Side-chain swaps in a minibinder against a Glycomyces DUF1349 protein

The target was a DUF1349 domain-containing protein from Glycomyces.

Target sequence: MTVNIPALPFPLAWEGAVEPPKWRVTDAGLEATATGGTDWYVYAPAPATHAPANGARLLGVPPEGDWQFSARITVGFNGKYDAGTLFLLADDTHWSKLCFEYSPDEQGMVVSVVTRGVSDDANAWNVDGDSVWMRVSRIGEGFAFHASSDGQRWEFVRCFGFGVDAPIKAGFGVQAPEGQGCEVQFTDITFKPETLQDLRNGS

Starting binder sequence: GPLEEFERRVGKGLKHYLEQMKKLQEALKEVLKKLKEDPKNAKKYKRQAQMVLEAMEYLKKQFVIFVESNYNVYLEDAAEEAAQ

In silico complex, binder last:
Amino acid sequence: MTVNIPALPFPLAWEGAVEPPKWRVTDAGLEATATGGTDWYVYAPAPATHAPANGARLLGVPPEGDWQFSARITVGFNGKYDAGTLFLLADDTHWSKLCFEYSPDEQGMVVSVVTRGVSDDANAWNVDGDSVWMRVSRIGEGFAFHASSDGQRWEFVRCFGFGVDAPIKAGFGVQAPEGQGCEVQFTDITFKPETLQDLRNGS
Amino acid sequence: GPLEEFERRVGKGLKHYLEQMKKLQEALKEVLKKLKEDPKNAKKYKRQAQMVLEAMEYLKKQFVIFVESNYNVYLEDAAEEAAQ
């Protein structure tokens, strides 16, 4: 089933075994309910050959070339590791998510996961309140993650590449790994076909 | 209706869970084989086995939560239908 979000120039579809029990596209963006016991993660260290791979993802193929994709993510946190994410997928062993995630200390946090065979987690910083802007930029064959408290000044989180020759899907994810579920909203959704020139000056 | 959607989502989740548990069972078999064949590295293989067992326990915990979460959705949907 194709999902169209007006701010995005490409169609999306819910991918994986589990679609959210409740979701809708609104004038403000996208709303979705994460089902409890859902996640995307490949355990490290060895033998890390398995994953919880039942997190809901809404993905599509962006236009060719460089771009910037952003949204304001609001999460009704109920349980540890509840999150809304911007998600990149090359294949089952090469994917990444930029997460607004509930930490064990009961505070929302910017977290990134880059998976190239196994998942590589990095905590960035705590977020005050229940929302944050997040951005993925495609720069050649690489990607950069940023987050912002106001949607105007973008703080650098991470830069990476998958190192594979595969089409990249981009979109959204929702998860509630250890809680009973959570409500996630993606608003202020923006897509710009442009190249980010500086990773660290706030632009 | 609500019951049919509950059964569908849980059925898909069960299939996924069983597939992941099978991968972990095969990983555990390989670790135990190495422990028998190379006992001088026993500490390494025992730690690896422990990690596989911990992963199995985590997936089981997540699946129980998944079923509970879907049951709560079913209860909410059934209540909404009855109120109409």
């Amino acid at each position: 089933m194709t999902v169209n979000i007006p701010a995005l120039p490409f169609p999306l579809a819910w991918e994986g075994a589990v679609e959210p029990p409740k979701w809708r596209v609104t004038d403000a963006g996208l709303e979705a309910t994460a089902t409890g016991g859902t996640d995307w993660y490949v355990y490290a260290p060895a033998p890390a050959t398995h994953a919880p791979a039942n997190g809901a993802r809404l993905l599509g193929v962006p236009p060719e070339g460089d771009w910037q994709f952003s949204a304001r993510i609001t999460v009704g946190f109920n349980g540890k590791y509840d999150a809304g994410t911007l998600f990149l997928l090359a294949d089952d062993t090469h994917w990444s998510k930029l997460c607004f995630e509930y930490s064990p200390d009961e505070q929302g946090m910017v977290v990134s996961v880059v998976t190239r065979g196994v998942s590589d987690d990095a905590n960035a910083w705590n977020v005050d309140g229940d929302s944050v802007w997040m951005r993925v930029s495609r720069i050649g064959e690489g990607f950069a993650f940023h987050a912002s408290s106001d949607g105007q000044r973008w703080e650098f989180v991470r830069c990476f590449g998958f190192g594979v020759d595969a089409p990249i899907k981009a979109g959204f994810g929702v998860q509630a790994p250890e809680g009973q579920g959570c409500e996630v909203q993606f608003t202020d959704i923006t897509f710009k076909p442009e190249t980010l020139q500086d990773l660290r000056n706030g632009s | 209706g609500p019951l049919e959607e509950f059964e569908r989502r849980v059925g898909k989740g069960l299939k996924h869970y069983l597939e992941q548990m099978k991968k972990l069972q095969e990983a555990l078999k390989e670790v135990l084989k190495k422990l028998k064949e190379d006992p001088k590295n026993a500490k390494k293989y025992k730690r690896q086995a422990q990690m596989v067992l911990e992963a199995m326990e985590y997936l089981k915990k997540q699946f129980v939560i998944f079923v509970e979460s879907n049951y709560n959705v079913y209860l909410e949907d059934a209540a909404e239908e009855a109120a109409q």

All structures and effects on binding were computed, and none was tested experimentally.

The first step made the binder swaps R9Q and E68D. R9, in helix 1, had rested against target P21, and E68, in helix 2, had hydrogen-bonded to target Q180. The modelled interaction was essentially unchanged, so the starting design remained the current lead. Q9 bonded to the target backbone at E19, perhaps offsetting the shorter reach of D68 and bonds lost elsewhere.

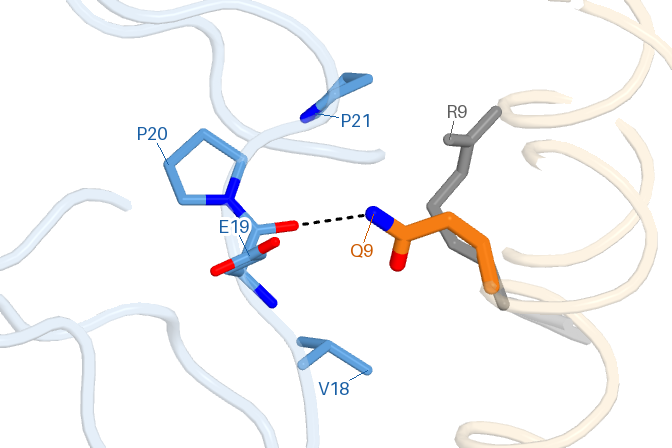
R9Q near target E19 and P21, with the old side chain gray, the new one orange and target residues blue. These views use one predicted model apiece and draw its polar contacts as dashes; the text follows the consensus of the predictions, so the two can differ.

Step 2 combined Y58W, I65L and S69D in helix 2. Y58 had contacted target Y43 and E178, I65 had covered target G36, G37 and E178, and S69 had bonded to the target backbone at G36 and Q180. The modelled interaction became much weaker. No reliable pose emerged, although an aspartate might fit poorly so close to the backbone.

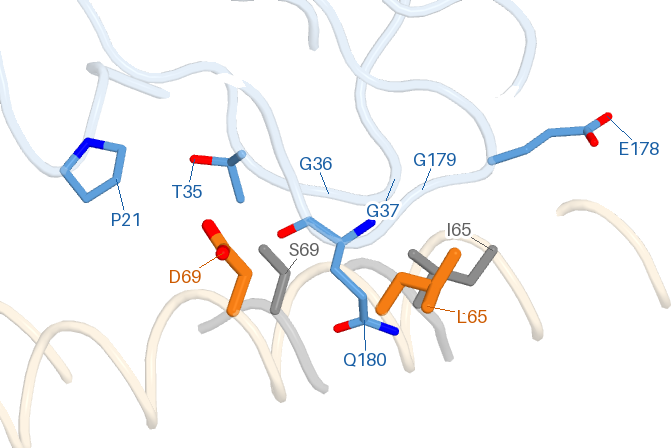
I65L and S69D beside target G36, G37, E178 and Q180.

Step 3 tried H16V, Q20W and Y58Q. H16 and Q20 had bonded to the target backbone at A53 and A51, respectively, while Y58 lay against target Y43 and E178. The modelled interaction weakened. V16 and W20 offered packing without hydrogen bonds, and Q58 made no lasting contact; any of these losses could have mattered.

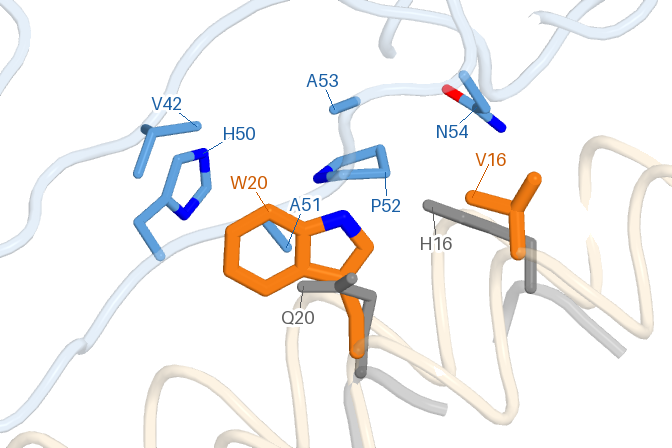
H16V and Q20W near target A51, A53 and N54.

Step 4 introduced E54S, A55G and V73G in helix 2. E54 had lacked a stable partner, A55 had touched target H50, and V73 had touched target P21. The modelled interaction strengthened, and this design became the current lead. G55 only grazed target T49 and H50, S54 and G73 made no lasting contact, and binder R9 gained contacts with target V18 and E19. Smaller side chains may have let the helices settle differently.

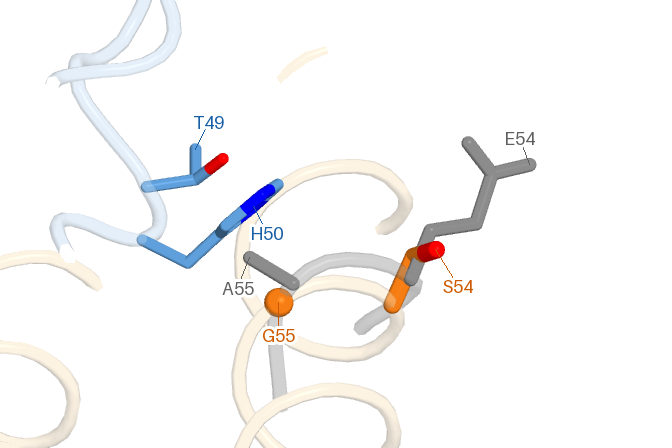
A55G and E54S beside target T49 and H50.

Step 5 made E5G and K12V in helix 1, where E5 had sat near the like charge of target E19 and K12 had formed a salt bridge with it. The result was a weaker modelled interaction. V12 packed against target A17 and V18, but E19 lost its salt bridges to binder positions 8 and 12, which probably outweighed any relief from repulsion.

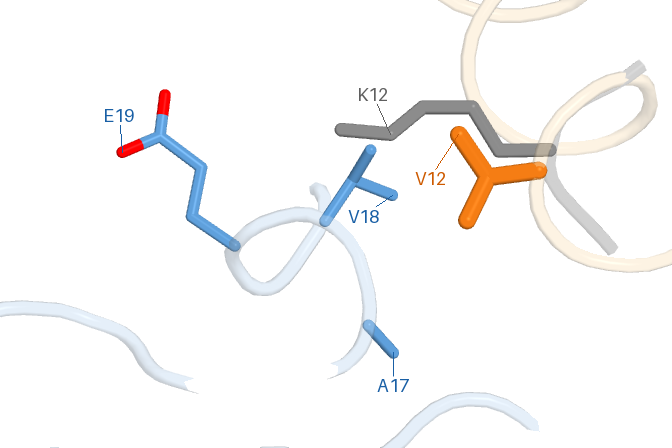
K12V near target A17, V18 and E19.

Step 6 combined A27Q, Q62R and G73V. Of the old residues, only Q62 had steady contacts, with target G37 and the P177 backbone. The modelled interaction grew stronger, and all three swaps were carried forward. R62 kept those contacts and added a salt bridge to target E178, Q27 bonded to the target backbone at A48, and V73 again met target P21. Binder S54 also bonded to target H50. Charge pairing plausibly helped, but its contribution was not isolated.

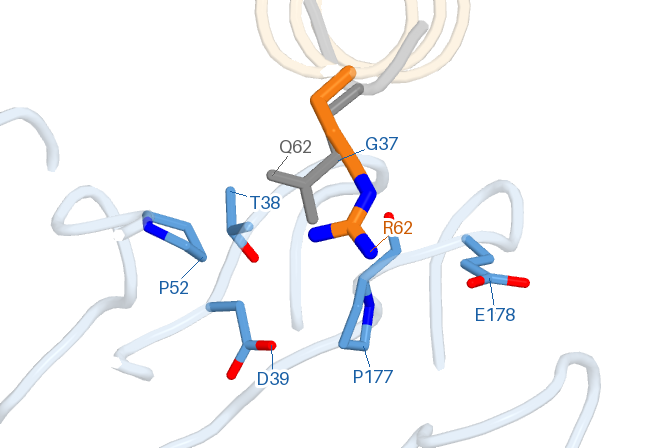
Q62R among target G37, P177 and E178.

Step 7 tested F66N and N72L. F66 had packed against target V18, T35 and T38, and N72 had bonded to target Q180. The modelled interaction held about level, and neither swap was kept. N66 hydrogen-bonded to target T35 and the G36 backbone, possibly compensating for the missing ring, while L72 only brushed Q180.

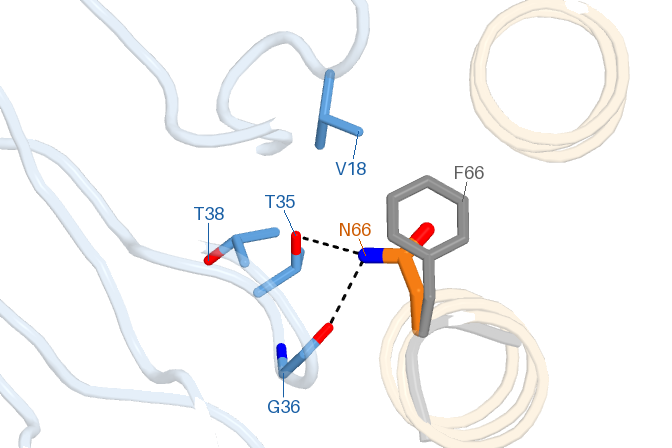
F66N near target V18, T35, G36 and T38.

Step 8 made Y58F and E80I in helix 2. Y58 now lay against target H50 and P52, whereas E80 had no regular partner. A stronger modelled interaction made this the current lead. F58 kept the same neighbors and I80 gained none, so the contacts did not explain the gain. The ring's hydroxyl appeared dispensable.

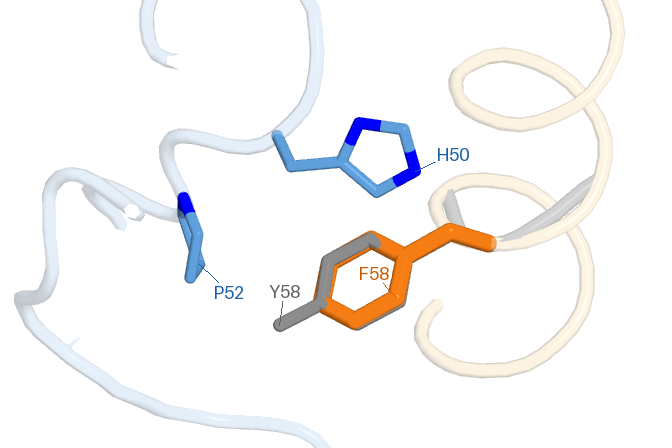
Y58F beside target H50 and P52.

Step 9 introduced V52I, E68D and E76P. V52 had touched target T49, E68 had bonded to target Q180, and E76 had grazed target K22. The modelled interaction weakened sharply, leaving no dependable pose. Because E68D had been tolerated earlier, disruption of helix 2 by proline was a likelier cause, though V52I could not be excluded.

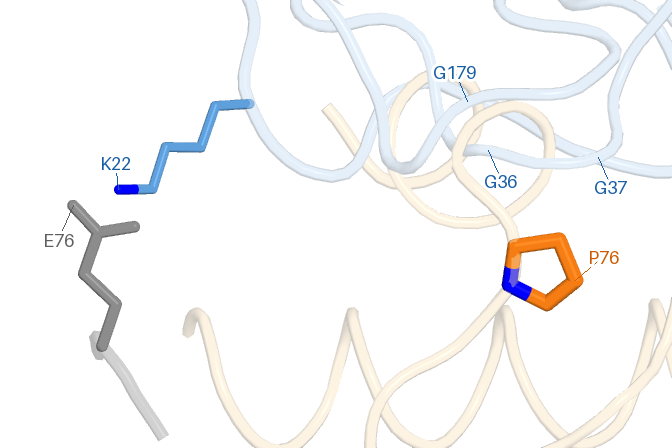
E76P, laid onto the earlier design's pose, with target K22, G36, G37 and G179.

Step 10 paired S69A with D77I. S69 had bonded to the target backbone at G36 and Q180, and D77 had formed a salt bridge with target K22. The modelled interaction was far weaker, and the binder could not be placed with confidence. Neither nonpolar replacement could supply those bonds, suggesting that at least one position needed its polar group.

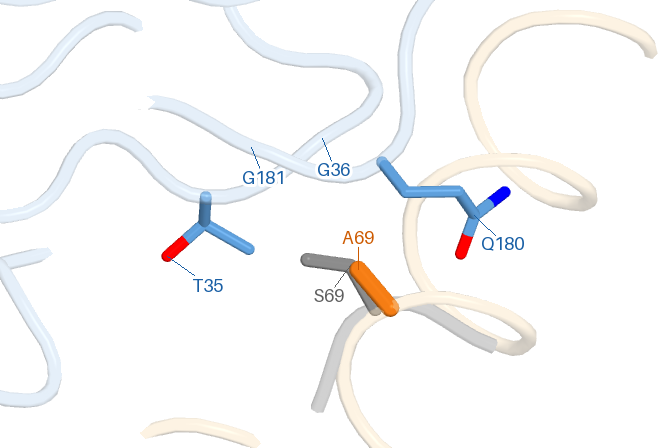
S69A, laid onto the earlier design's pose, near target T35, G36 and Q180.

Step 11 tried G55H and F66T. G55 had skimmed target T49 and H50, and F66 had covered target V18, T35 and T38. The swaps greatly weakened the modelled interaction, and the pose was unresolved. Histidine may have crowded the target loop, while threonine may have supplied neither the packing of phenylalanine nor the bonds of asparagine.

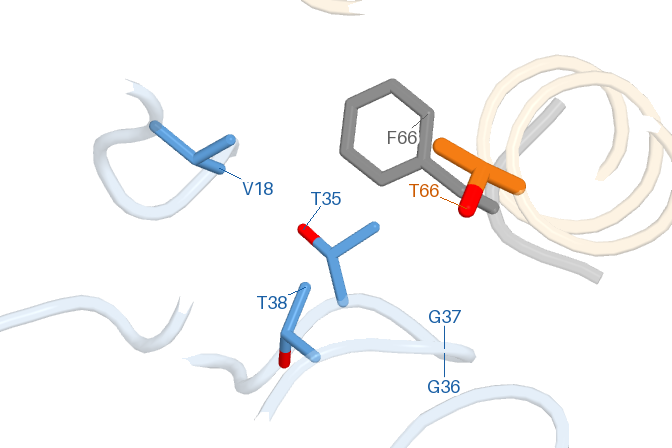
F66T, laid onto the earlier design's pose, near target V18, T35 and T38.

Step 12 made G55S and N70Y, at positions in light contact with the target's T49–H50 segment and T35, respectively. The modelled interaction again became much weaker. Y70 packed against target P21 and T35 and bonded to the E19 backbone, but binder Q27, M51 and V52 lost packing along target A48–H50. The added bulk may have tilted the binder away from that loop.

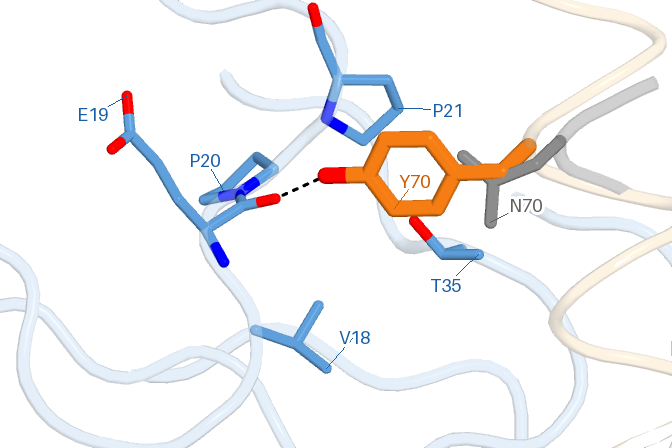
N70Y near target E19, P21 and T35.

Step 13 combined H16E, L24F and N70V. H16 had rested on target A17 and A53, L24 on target T49, and N70 had brushed target T35. A far weaker modelled interaction followed. E16 retained only A17, F24 merely grazed target A48, and V70 remained marginal. Binder Q27 and M51 also lost contacts with target A48 and H50, again suggesting poorer seating on that loop.

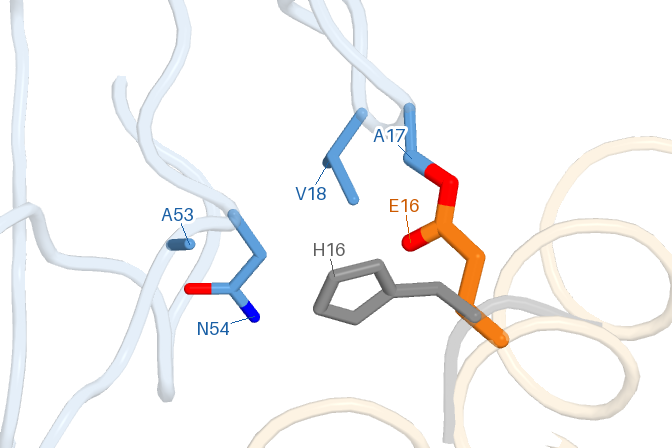
H16E near target A17, A53 and N54.

Step 14 tested K12I, H16Y and E68Y. K12 had grazed target A17, H16 had touched target A17 and A53, and E68 had bonded to target Q180. The modelled interaction showed little change, and the current lead stood. I12 packed against target A17 and V18, and Y16 met target A53 and N54 with a backbone bond to A53, perhaps balancing the bond that Y68 gave up.

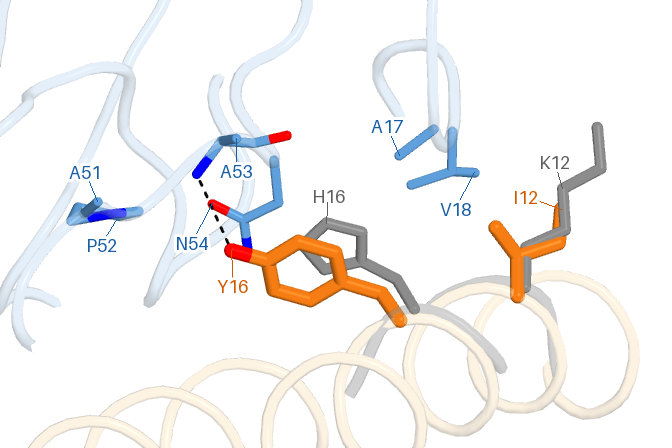
H16Y and K12I near target A17, V18, A53 and N54.

Step 15 introduced R62H, E68K and V73S. R62 had engaged target G37, P177 and E178, while E68 and V73 had contacted target Q180 and P21, respectively. The modelled interaction weakened greatly. H62 kept the backbone bond to P177 but lost the salt bridge, and K68 and S73 scarcely reached their partners. Since positions 68 and 73 had tolerated other swaps, losing arginine was the likeliest cause.

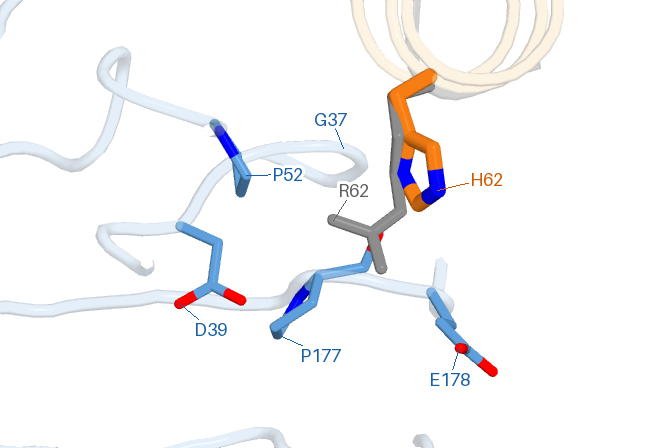
R62H among target G37, P177 and E178.

Step 16 made S54V, R62I and E68W, replacing residues bonded to target H50, to target P177 and E178, and to target Q180, respectively. The modelled interaction came out much weaker. V54 had no stable contact, and I62 and W68 made only glancing ones. Hydrophobic side chains apparently could not replace this set of polar bonds.

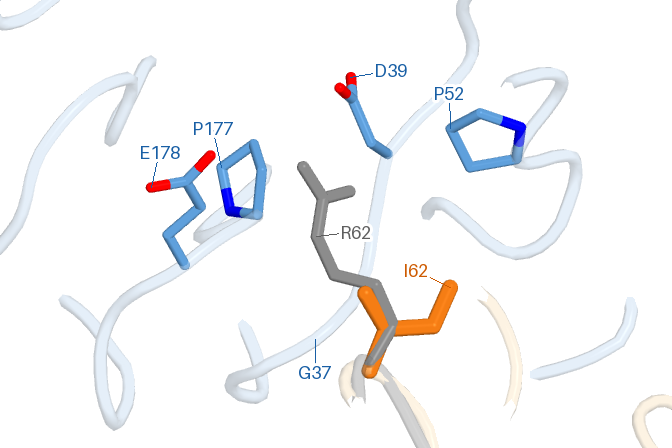
R62I near target G37, P52, P177 and E178.

Step 17 combined V52E, R62I and V73M. V52 had touched target T49, R62 had engaged target G37, P177 and E178, and V73 had met target P21. Here too the modelled interaction was far weaker. M73 preserved its packing, but E52 disengaged, I62 hardly reached the target, and binder Q27 lost target A48. This was consistent with a need for the bonds of R62, although that position was never changed alone.

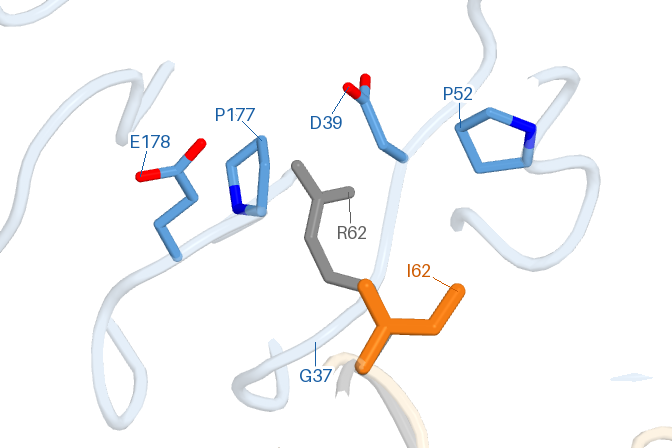
R62I with target G37, D39, P177 and E178.

The best design was the one from step 8, whose modelled interaction was far stronger than that of the start and whose interface was predicted with confidence. It carried A27Q, E54S, A55G, Y58F, Q62R and E80I, with V73 restored.

Final binder sequence: GPLEEFERRVGKGLKHYLEQMKKLQEQLKEVLKKLKEDPKNAKKYKRQAQMVLSGMEFLKKRFVIFVESNYNVYLEDAAIEAAQ

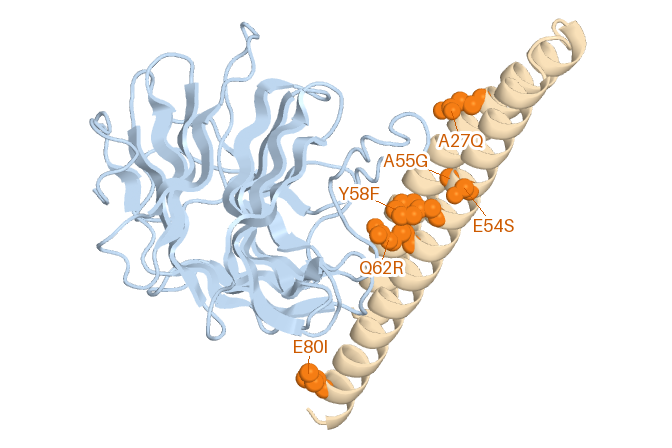
The final complex, with the target pale blue, the binder pale orange and side chains that differ from the start as orange spheres.

Overall, the predictions favored a binder seated closely against the target's loops, although the grouped swaps left individual contributions uncertain. The favored polar anchors were arginine at binder position 62 for target P177 and E178, serine at 69 for the target backbone at G36 and Q180, and aspartate at 77 for target K22. Along target A46–P52, the preferred arrangement used hydrogen bonds from binder Q27 and S54, nonpolar packing from L24, M51, V52 and F58, and glycine at 55. Binder I65 and F66 covered target T35–T38, while binder R8 paired with target E19.

Binder position 68 was more permissive, and position 66 could trade its ring for a hydrogen-bonding asparagine. The predictions disfavored designs that removed the polar anchors, enlarged the side chain at 24, 55 or 70, placed an acid at 16 or 52, or put proline into helix 2.